# Shaping a nanobody against dihydrofolate reductase

The target was a bacterial dihydrofolate reductase: MNISLIAAMGKNRVIGKDNKMMWHLPLEFKHFKELTTGHCIVLGRKNYESIGRLLPNRTNIIVTRNKDYHVEGAIIVNSLEAAIDYAKTHDEKELFITGGGEIYRQALLKAKKIYLTEVDFDEPGDVYFPQIDETQYSIKKLKEEPASEKNPLAWKAYLLERR

The starting nanobody, numbered sequentially along its chain, was: QVQLVESGGALVQPGGSLRLSCAASGFTVSSGAMRWYRQAPGKEREWVAGMGYYEDYTSYEDSVKGRFTISRDDARNTVYLQMNSLKPEDTAVYYCNVVYRREYWGQGTQVTVSS

Backbone model:
Amino acid sequence: MNISLIAAMGKNRVIGKDNKMMWHLPLEFKHFKELTTGHCIVLGRKNYESIGRLLPNRTNIIVTRNKDYHVEGAIIVNSLEAAIDYAKTHDEKELFITGGGEIYRQALLKAKKIYLTEVDFDEPGDVYFPQIDETQYSIKKLKEEPASEKNPLAWKAYLLERR
Amino acid sequence: QVQLVESGGALVQPGGSLRLSCAASGFTVSSGAMRWYRQAPGKEREWVAGMGYYEDYTSYEDSVKGRFTISRDDARNTVYLQMNSLKPEDTAVYYCNVVYRREYWGQGTQVTVSS
Repeated sequence: MNISLIAAMGKNRVIGKDNKMMWHLPLEFKHFKELTTGHCIVLGRKNYESIGRLLPNRTNIIVTRNKDYHVEGAIIVNSLEAAIDYAKTHDEKELFITGGGEIYRQALLKAKKIYLTEVDFDEPGDVYFPQIDETQYSIKKLKEEPASEKNPLAWKAYLLERR
Repeated sequence: QVQLVESGGALVQPGGSLRLSCAASGFTVSSGAMRWYRQAPGKEREWVAGMGYYEDYTSYEDSVKGRFTISRDDARNTVYLQMNSLKPEDTAVYYCNVVYRREYWGQGTQVTVSS
């Protein structure tokens, strides 16, 4: 089973503020959906709650230390390792780590791939994507979207694969 | 120039309802990540509700879930917060917030829930 991180970050590596994504980028969200549909996704409880519902056509694995936490239709686990074990025992081929910052840090060295979108945004936040040594990855641009009325921030999506 | 103007704050009895409005200018509300925050006296500003992060999905802070509803009227370029079953702990200044190219704040509207 391969582990992939998927994230969108500003030029300053910001990924969130107040446990929320900082932008409305529907085509970037479509890119996220195309990559993750049909797979297990791992997200922290606060990340799930910021979305406000289960993401359809994906196995939603929510990480929380709260033993009483329950969401109908979701898999609740208490650690990243438990999420990985669940995905392995359910024949997952590619597990997607979708955030937040602590889960990205724990998963970074376990991941073969990073799907990383760089957004033309540099306002400060309180959650940042981990620093990575790009010399350890091959980097391929997958797509880009210029700024427009309905896409307020330009972005470029990359695939980083560990050499 | 992006501007946000909140209105609809009032004094209301416990169990009552209010609808807050956030009139936007300088951008189209469907193109931004729209949020409501509140700040009670002596407390930090806290997130209450949002929409536009993930398609038209809406999300809520636990203490307001099931009581508050965020919505949007694209024709009026306005975001609403419908607040039902109001409690004294909902007393706060309510702020509209958007991320559209950068973060913008309104000036706030006072909600007081008291008998």

Every structure and every effect on binding described here was computed by a prediction model rather than measured.

## The CDR1 and CDR2 loops

The first variant combined S31Y in CDR1 with Y54V in CDR2, and computed binding went up. The binder's Ser31 had only grazed the target, whereas Tyr31 lay against the target's loop residues Glu149 and Lys150, whose long side chains offer carbon surface to a ring. Val54 kept the tyrosine's hydrophobic partners on the target, Met21, Phe29 and Ile51, with less bulk. Either mutation could have been responsible, and both went into the running best.

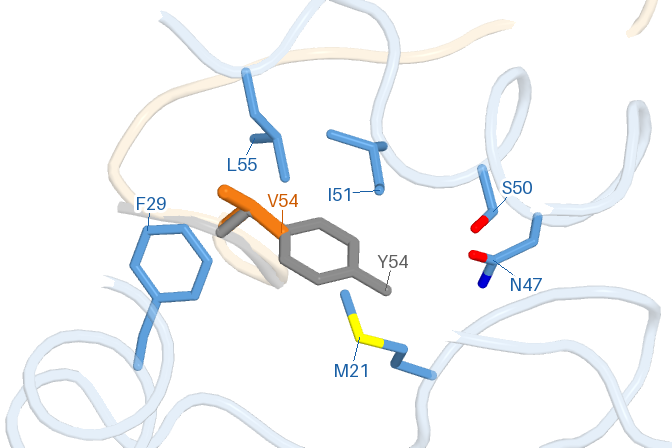
Y54V, with the old side chain in gray, the new one in orange, and target residues including Met21, Phe29 and Ile51 in blue. Dashes in these pictures mark polar contacts in a single prediction; a bond that most other predictions lack is treated as absent in the text.

G52H, Y57M and T58D, all in CDR2, were predicted to impair binding severely. The nanobody could no longer be placed reliably, so only the old contacts offered clues. Its Gly52 had made a backbone hydrogen bond to the target's His24, Tyr57 had rested on the target's Ile51 and Arg53, and Thr58 had made little contact. A histidine may not have fitted where glycine sat so close, but its effect was not isolated. The variant was dropped.

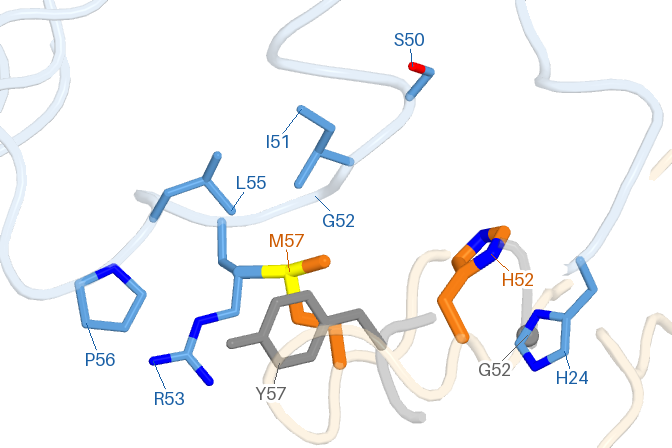
Y57M and G52H, with target residues including His24, Ile51 and Arg53.

## Position 99 and the target's Met22 patch

With V99W alone, in CDR3, the modelled interface improved. Valine had touched the target's Met22, Trp23 and Phe121; tryptophan kept Met22 and Phe121 and reached Glu123 in place of Trp23. Its broad indole ring probably covered this largely nonpolar loop surface more fully.

Elsewhere, the binder's Arg35 gained a hydrogen bond to the target's Lys17 backbone, a salt bridge with its Asp18 and contact with its Lys20, while the binder's Arg102 lost a salt bridge to Glu123. Trp99 was carried forward.

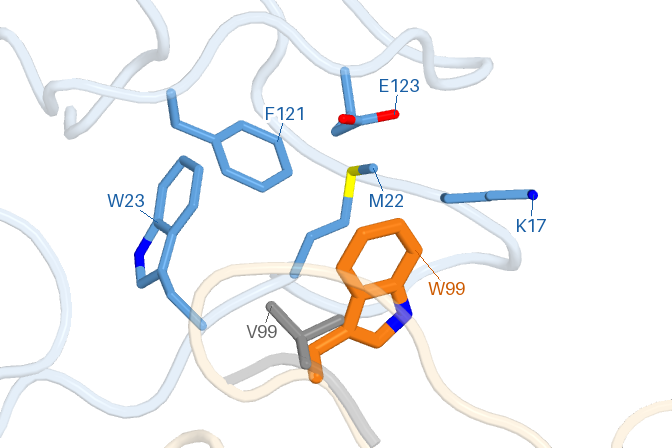
V99W beside target residues including Met22, Phe121 and Glu123.

Pairing D56F in CDR2 with W99Y sent computed binding sharply down. The binder's Asp56 had lacked a consistent partner, while Trp99 had covered the target's Met22, Phe121 and Glu123. Tyrosine offers a smaller ring for that surface, but no dependable complex emerged to show what either new residue did. Neither mutation was kept from this variant.

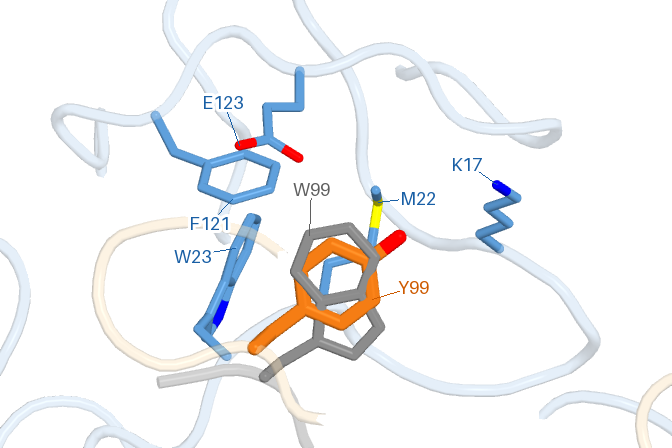
W99Y, with target residues including Met22, Trp23 and Phe121.

## Positions 33 and 56 to 58

The combination of A33Y in CDR1 with Y57Q and T58M in CDR2 was far inferior by the score. It put a large ring where the binder's small Ala33 had met the target's Trp23, removed the ring lying on the target's Ile51 and Arg53, and altered the marginal contact at 58. Crowding and lost packing were both plausible, but the predicted placement was too uncertain to decide. The running best stood.

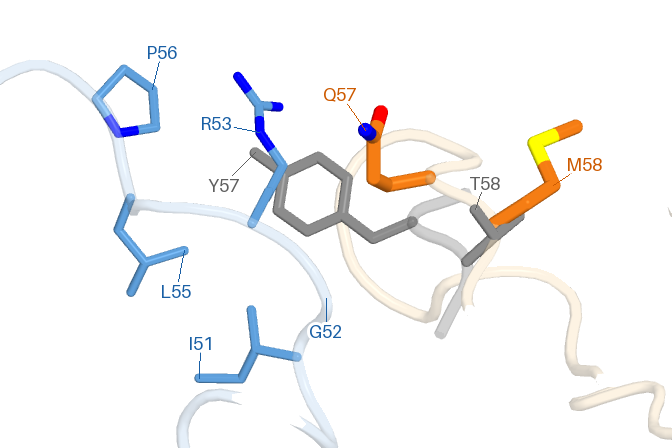
Y57Q and T58M near target residues including Ile51, Gly52 and Arg53.

Next came A33L, D56F and Y57P, and computed binding went up greatly. The binder's Leu33 met the target's Met21 and His24 instead of Trp23. Phe56, replacing an aspartate with no regular partner, settled against the target's Phe29 and Ile51, both in helices, and Leu55, a hydrophobic cluster well suited to a phenyl ring. Pro57 sat on the target's Gly52 and Arg53 and may have stiffened CDR2.

The binder's Tyr53 also gained contact with the target's Trp23 and His24 and a hydrogen bond to its Leu25 backbone. In exchange, the binder's Ser30 lost its bond to His24, and Arg35 its links to the target's Lys17 and Asp18. All three mutations joined the running best, with the credit shared. D56F had now appeared in both a large loss and a large gain, so its companions mattered.

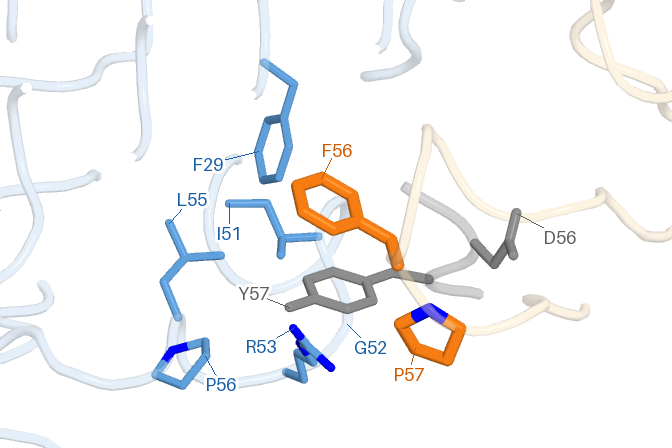
Y57P and D56F, with target residues including Phe29, Ile51, Arg53 and Leu55.

## Around the target's His24 and Phe29

G32T, G52R and Y53S together made the modelled interface deteriorate badly, and were discarded. Both binder glycines had only brushed the target's His24, but Tyr53 had nestled among the target's Met21, Trp23, His24 and Phe29 while bonding to the Leu25 backbone. Serine could hardly fill that space, and side chains on the glycines may have added crowding. No trustworthy arrangement was found to confirm either idea.

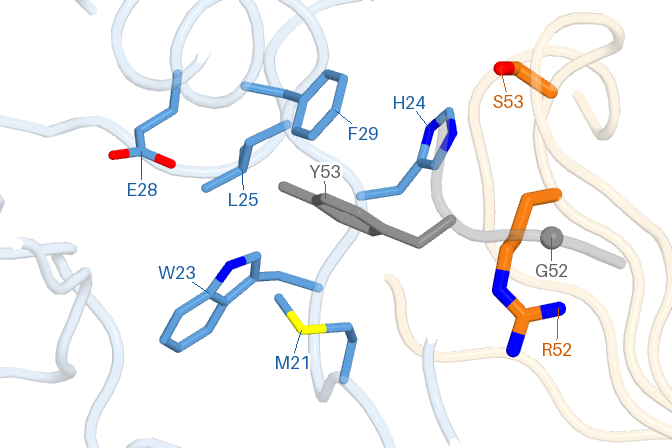
Y53S and G52R laid onto the earlier design's pose, with target residues including Trp23, His24 and Phe29.

A variant carrying Y31F and V54F was predicted to impair binding greatly. Phe31 kept the tyrosine's contacts with the target's Glu149 and Lys150. Val54 had by now been touching the target's Pro26 and Phe29 and making a backbone hydrogen bond to its His24; Phe54 retained only Phe29. Next door, the binder's Tyr53 lost the target's Met21, Trp23 and Leu25. This suggested that the larger residue at 54 displaced CDR2, although a cost from Y31F could not be excluded. Both were left behind.

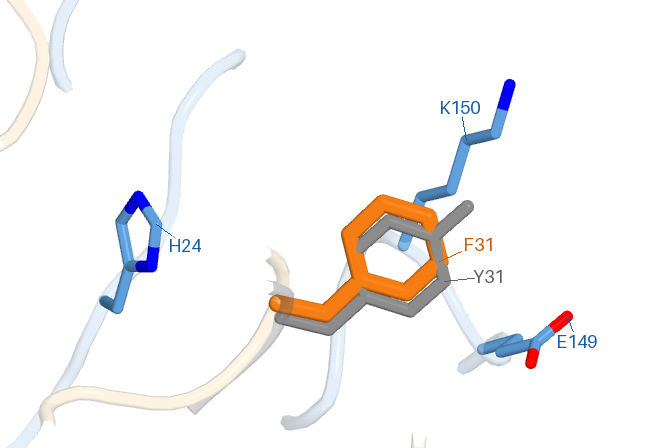
Y31F with the target's His24, Glu149 and Lys150.

Computed binding fell steeply with S30E, G32L and Y53W, so the running best was unchanged. The binder's Ser30 and Gly32 had been small residues at the edge of the target's His24, and both became much bulkier. Tryptophan kept position 53 aromatic but changed its shape and hydrogen-bonding geometry. The fit around His24 may have been too tight for this, though the model settled on no clear binding mode.

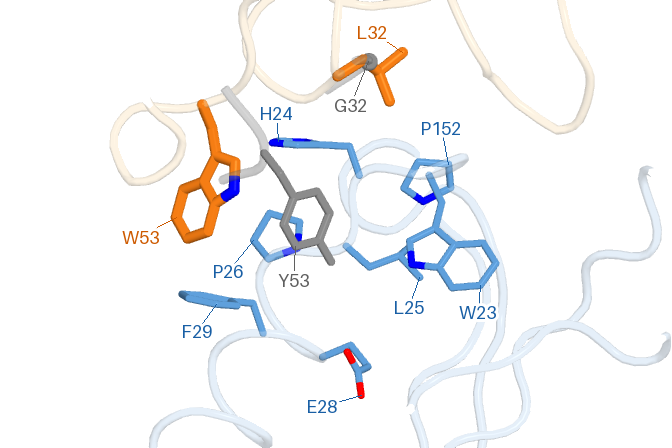
Y53W and G32L laid onto the earlier design's pose, with target residues including His24, Leu25 and Phe29.

## The hydrophobic contacts of CDR2 and CDR3

F56E with W99V proved far inferior by the score and was set aside. Glu56 formed a salt bridge with the target's Arg53 but gave up the cluster of Phe29, Ile51 and Leu55. Val99 touched the target's Met22 and Trp23 without reaching Phe121 or Glu123, and the binder's Arg35 and Val54 lost hydrogen bonds too. A new charge pair apparently could not make up for removing two aromatic side chains.

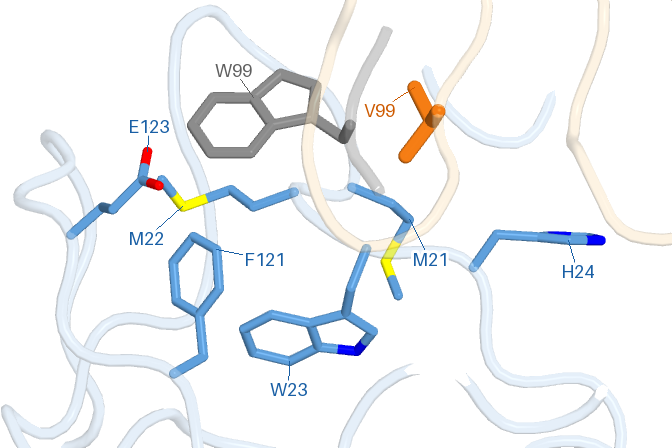
W99V among target residues including Met22, Trp23, Phe121 and Glu123.

F56L on its own left computed binding about level. Leucine held on to the target's Phe29 and Ile51 and touched Arg53 in place of Leu55. The position therefore seemed to call for a sizeable hydrophobic side chain, with or without a ring. The running best kept Phe56.

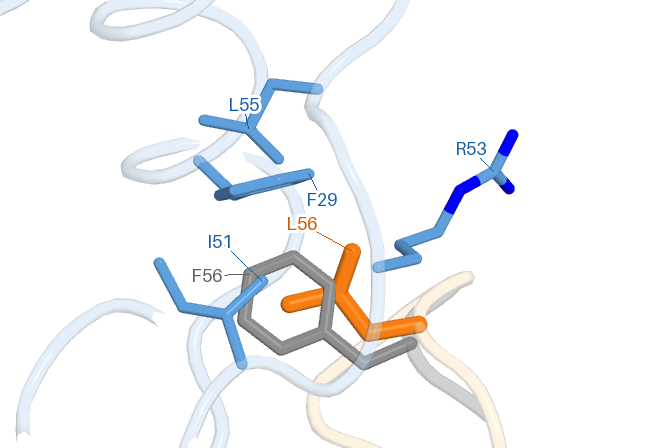
F56L with the target's Phe29, Ile51, Arg53 and Leu55.

When Y31T, R35Q and W99Y were combined, the modelled interface deteriorated. Thr31 only skimmed the target's Glu149 and Lys150, where tyrosine had packed. Gln35 scarcely reached the target's Lys20 and lacked the arginine's hydrogen bond to the Met21 backbone. Tyr99 kept the target's Met22 and Phe121 but lost Glu123, which the binder's Arg102 and Glu103 picked up. Each replacement was smaller, so the cost may have been spread among them. None was adopted.

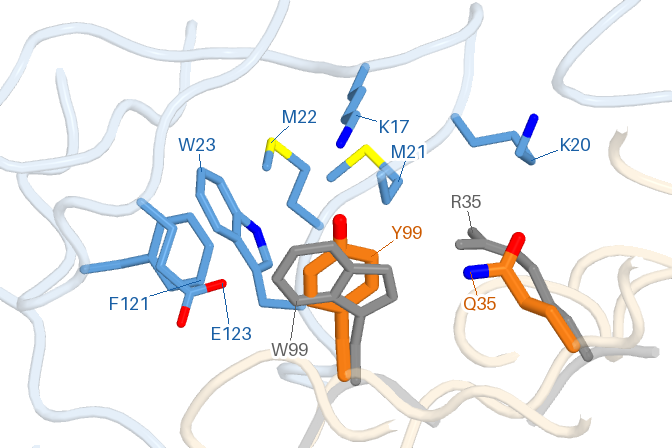
W99Y and R35Q, with target residues including Lys20, Met21, Met22 and Phe121.

The neighbouring mutations Y53N and V54L brought computed binding down. Asn53 touched and hydrogen-bonded to the target's His24 but missed the rest of the tyrosine's pocket. Leu54 lost the valine's hold on the target's His24, Pro26 and Phe29, and the binder's Glu55 lost its salt bridges to the target's Lys33 and Arg53. CDR2 appeared to have shifted to a less complementary position, and the variant was not kept.

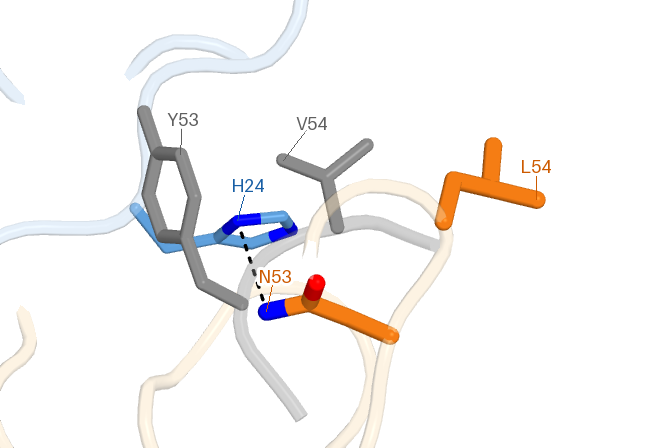
Y53N and V54L near the target's His24, with the old binder laid onto the new pose.

## CDR3 and the target loops around Glu123 and Glu149

T28L, Y31V and Y100G were together predicted to impair binding heavily. The binder's Thr28 had had no lasting contact, but Tyr31 had leaned on the target's Glu149 and Lys150, and Tyr100 had bonded to the Glu149 backbone while lying against the target's Pro152. Removing both rings plausibly released this loop, although the new complex was too uncertain to inspect. The running best stayed.

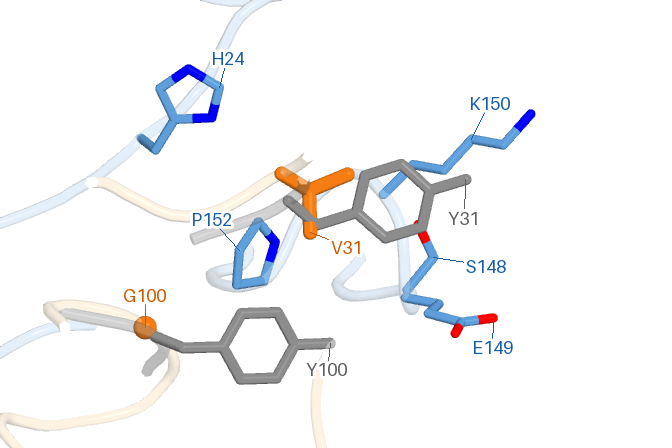
Y100G and Y31V laid onto the earlier design's pose, with target residues including Glu149, Lys150 and Pro152.

With the single mutation W99T, computed binding went far down. Thr99 reached the target's Met22 and Trp23 but not Phe121 or Glu123. The binder's Leu33 and Arg35 also lost their hold on the target's Met21, and new contacts from binder residues 101 to 103 did not compensate. Trp99 was retained; its bulk seemed both to cover its own patch and to help seat CDR1.

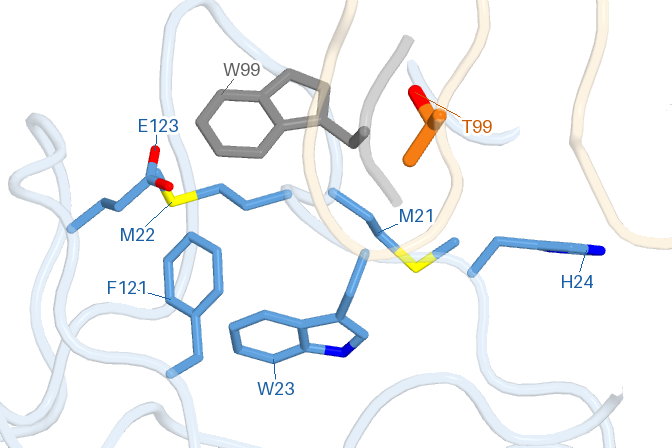
W99T, with target residues including Met21, Met22, Trp23 and Phe121.

Y100Q, also tried alone, was far inferior by the score and was rejected. Glutamine can donate a hydrogen bond, as tyrosine had to the target's Glu149 backbone, but it has no ring to lay against the target's Pro152. Aromatic faces pair well with proline, so the ring's shape and reach probably mattered. That remained an inference, since the variant had no reliable placement.

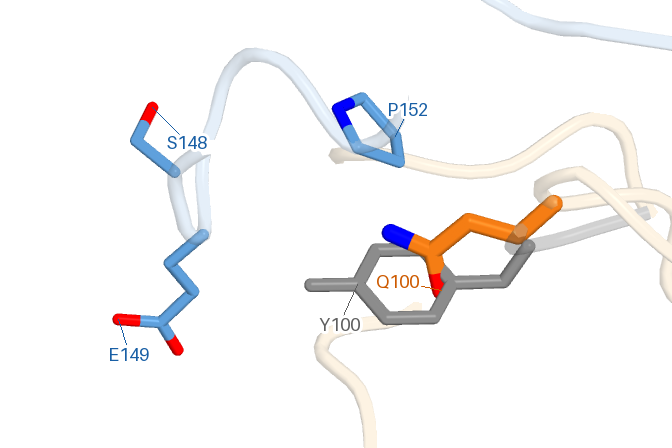
Y100Q laid onto the earlier design's pose, with the target's Ser148, Glu149 and Pro152.

The modelled interface deteriorated drastically with Y53W, P57D and Y100R. These replaced both binder tyrosines that bonded to the target's backbone, along with the proline resting on the target's Gly52 and Arg53. In principle Asp57 could have paired with that arginine, and Arg100 with the target's Glu149, but no credible complex was obtained. The three effects could not be separated, and none of the mutations went forward.

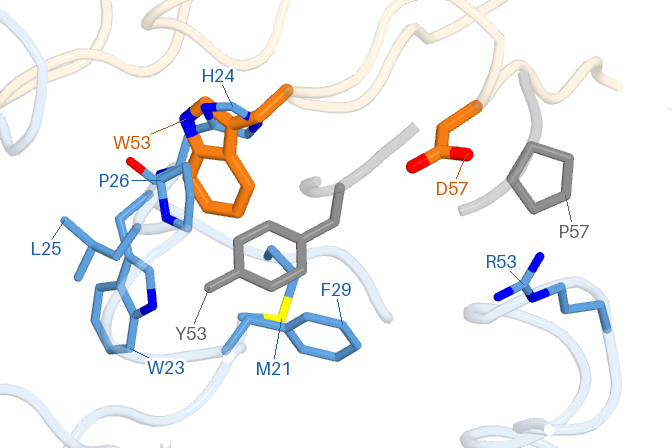
Y53W and P57D laid onto the earlier design's pose, with target residues including His24, Phe29 and Arg53.

R102K made essentially no difference to computed binding. The binder's Arg102 had only a glancing contact with the target's Glu123, while lysine packed against it with the same positive charge. Some contacts of the binder's Leu33, Val54 and Glu55 slipped, perhaps offsetting that gain. Arg102 stayed.

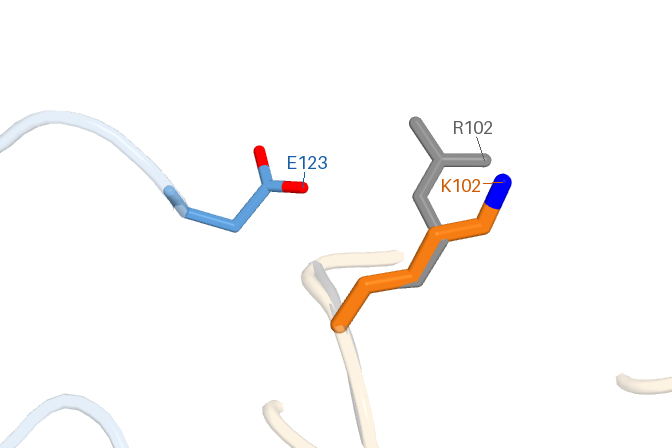
R102K beside the target's Glu123.

## The whole interface

The overall best design carried S31Y, A33L, Y54V, D56F, Y57P and V99W. It was far superior to the starting nanobody by the score, and its interface was predicted with confidence.

Its sequence was: QVQLVESGGALVQPGGSLRLSCAASGFTVSYGLMRWYRQAPGKEREWVAGMGYVEFPTSYEDSVKGRFTISRDDARNTVYLQMNSLKPEDTAVYYCNVWYRREYWGQGTQVTVSS

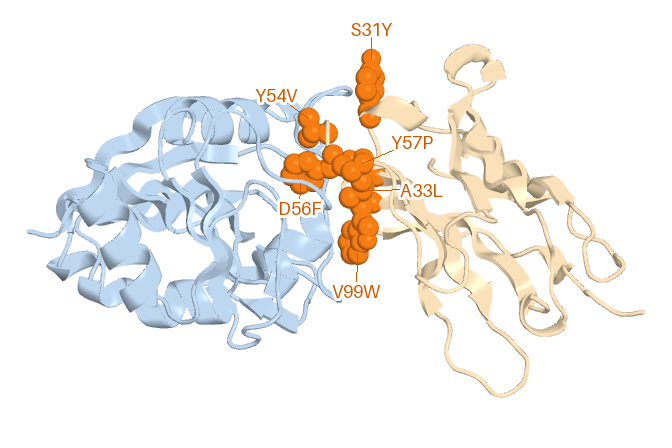
The final complex, with the target in pale blue, the binder in pale orange, and side chains that differ from the start as orange spheres.

The predictions favored large aromatic residues in CDR3: Trp99 over the target's Met22, Phe121 and Glu123, and Tyr100 against its Pro152 and Glu149 backbone. Single mutations supported both. In CDR2, position 56 suited a hydrophobic residue facing the target's Phe29 and Ile51, with phenylalanine and leucine about equal.

Other preferences rested on contacts and combined mutations, and were less certain. The binder's Tyr53 filled the pocket around the target's His24, accompanied by compact Val54 and Pro57, while acidic Glu55 paired with the target's Lys33 and Arg53. In CDR1, Tyr31 offered a ring to the target's Glu149 and Lys150, and Leu33 and the long Arg35 engaged its Met21.

The predictions argued against shrinking binder position 99 or removing the ring at 100. More tentatively, they disfavored replacing Tyr53, enlarging Gly32, Gly52 or Val54, and putting a negative charge at 56. Overall, they favored well-fitted nonpolar packing backed by hydrogen bonds to the target's backbone, and new salt bridges did not make up for its loss.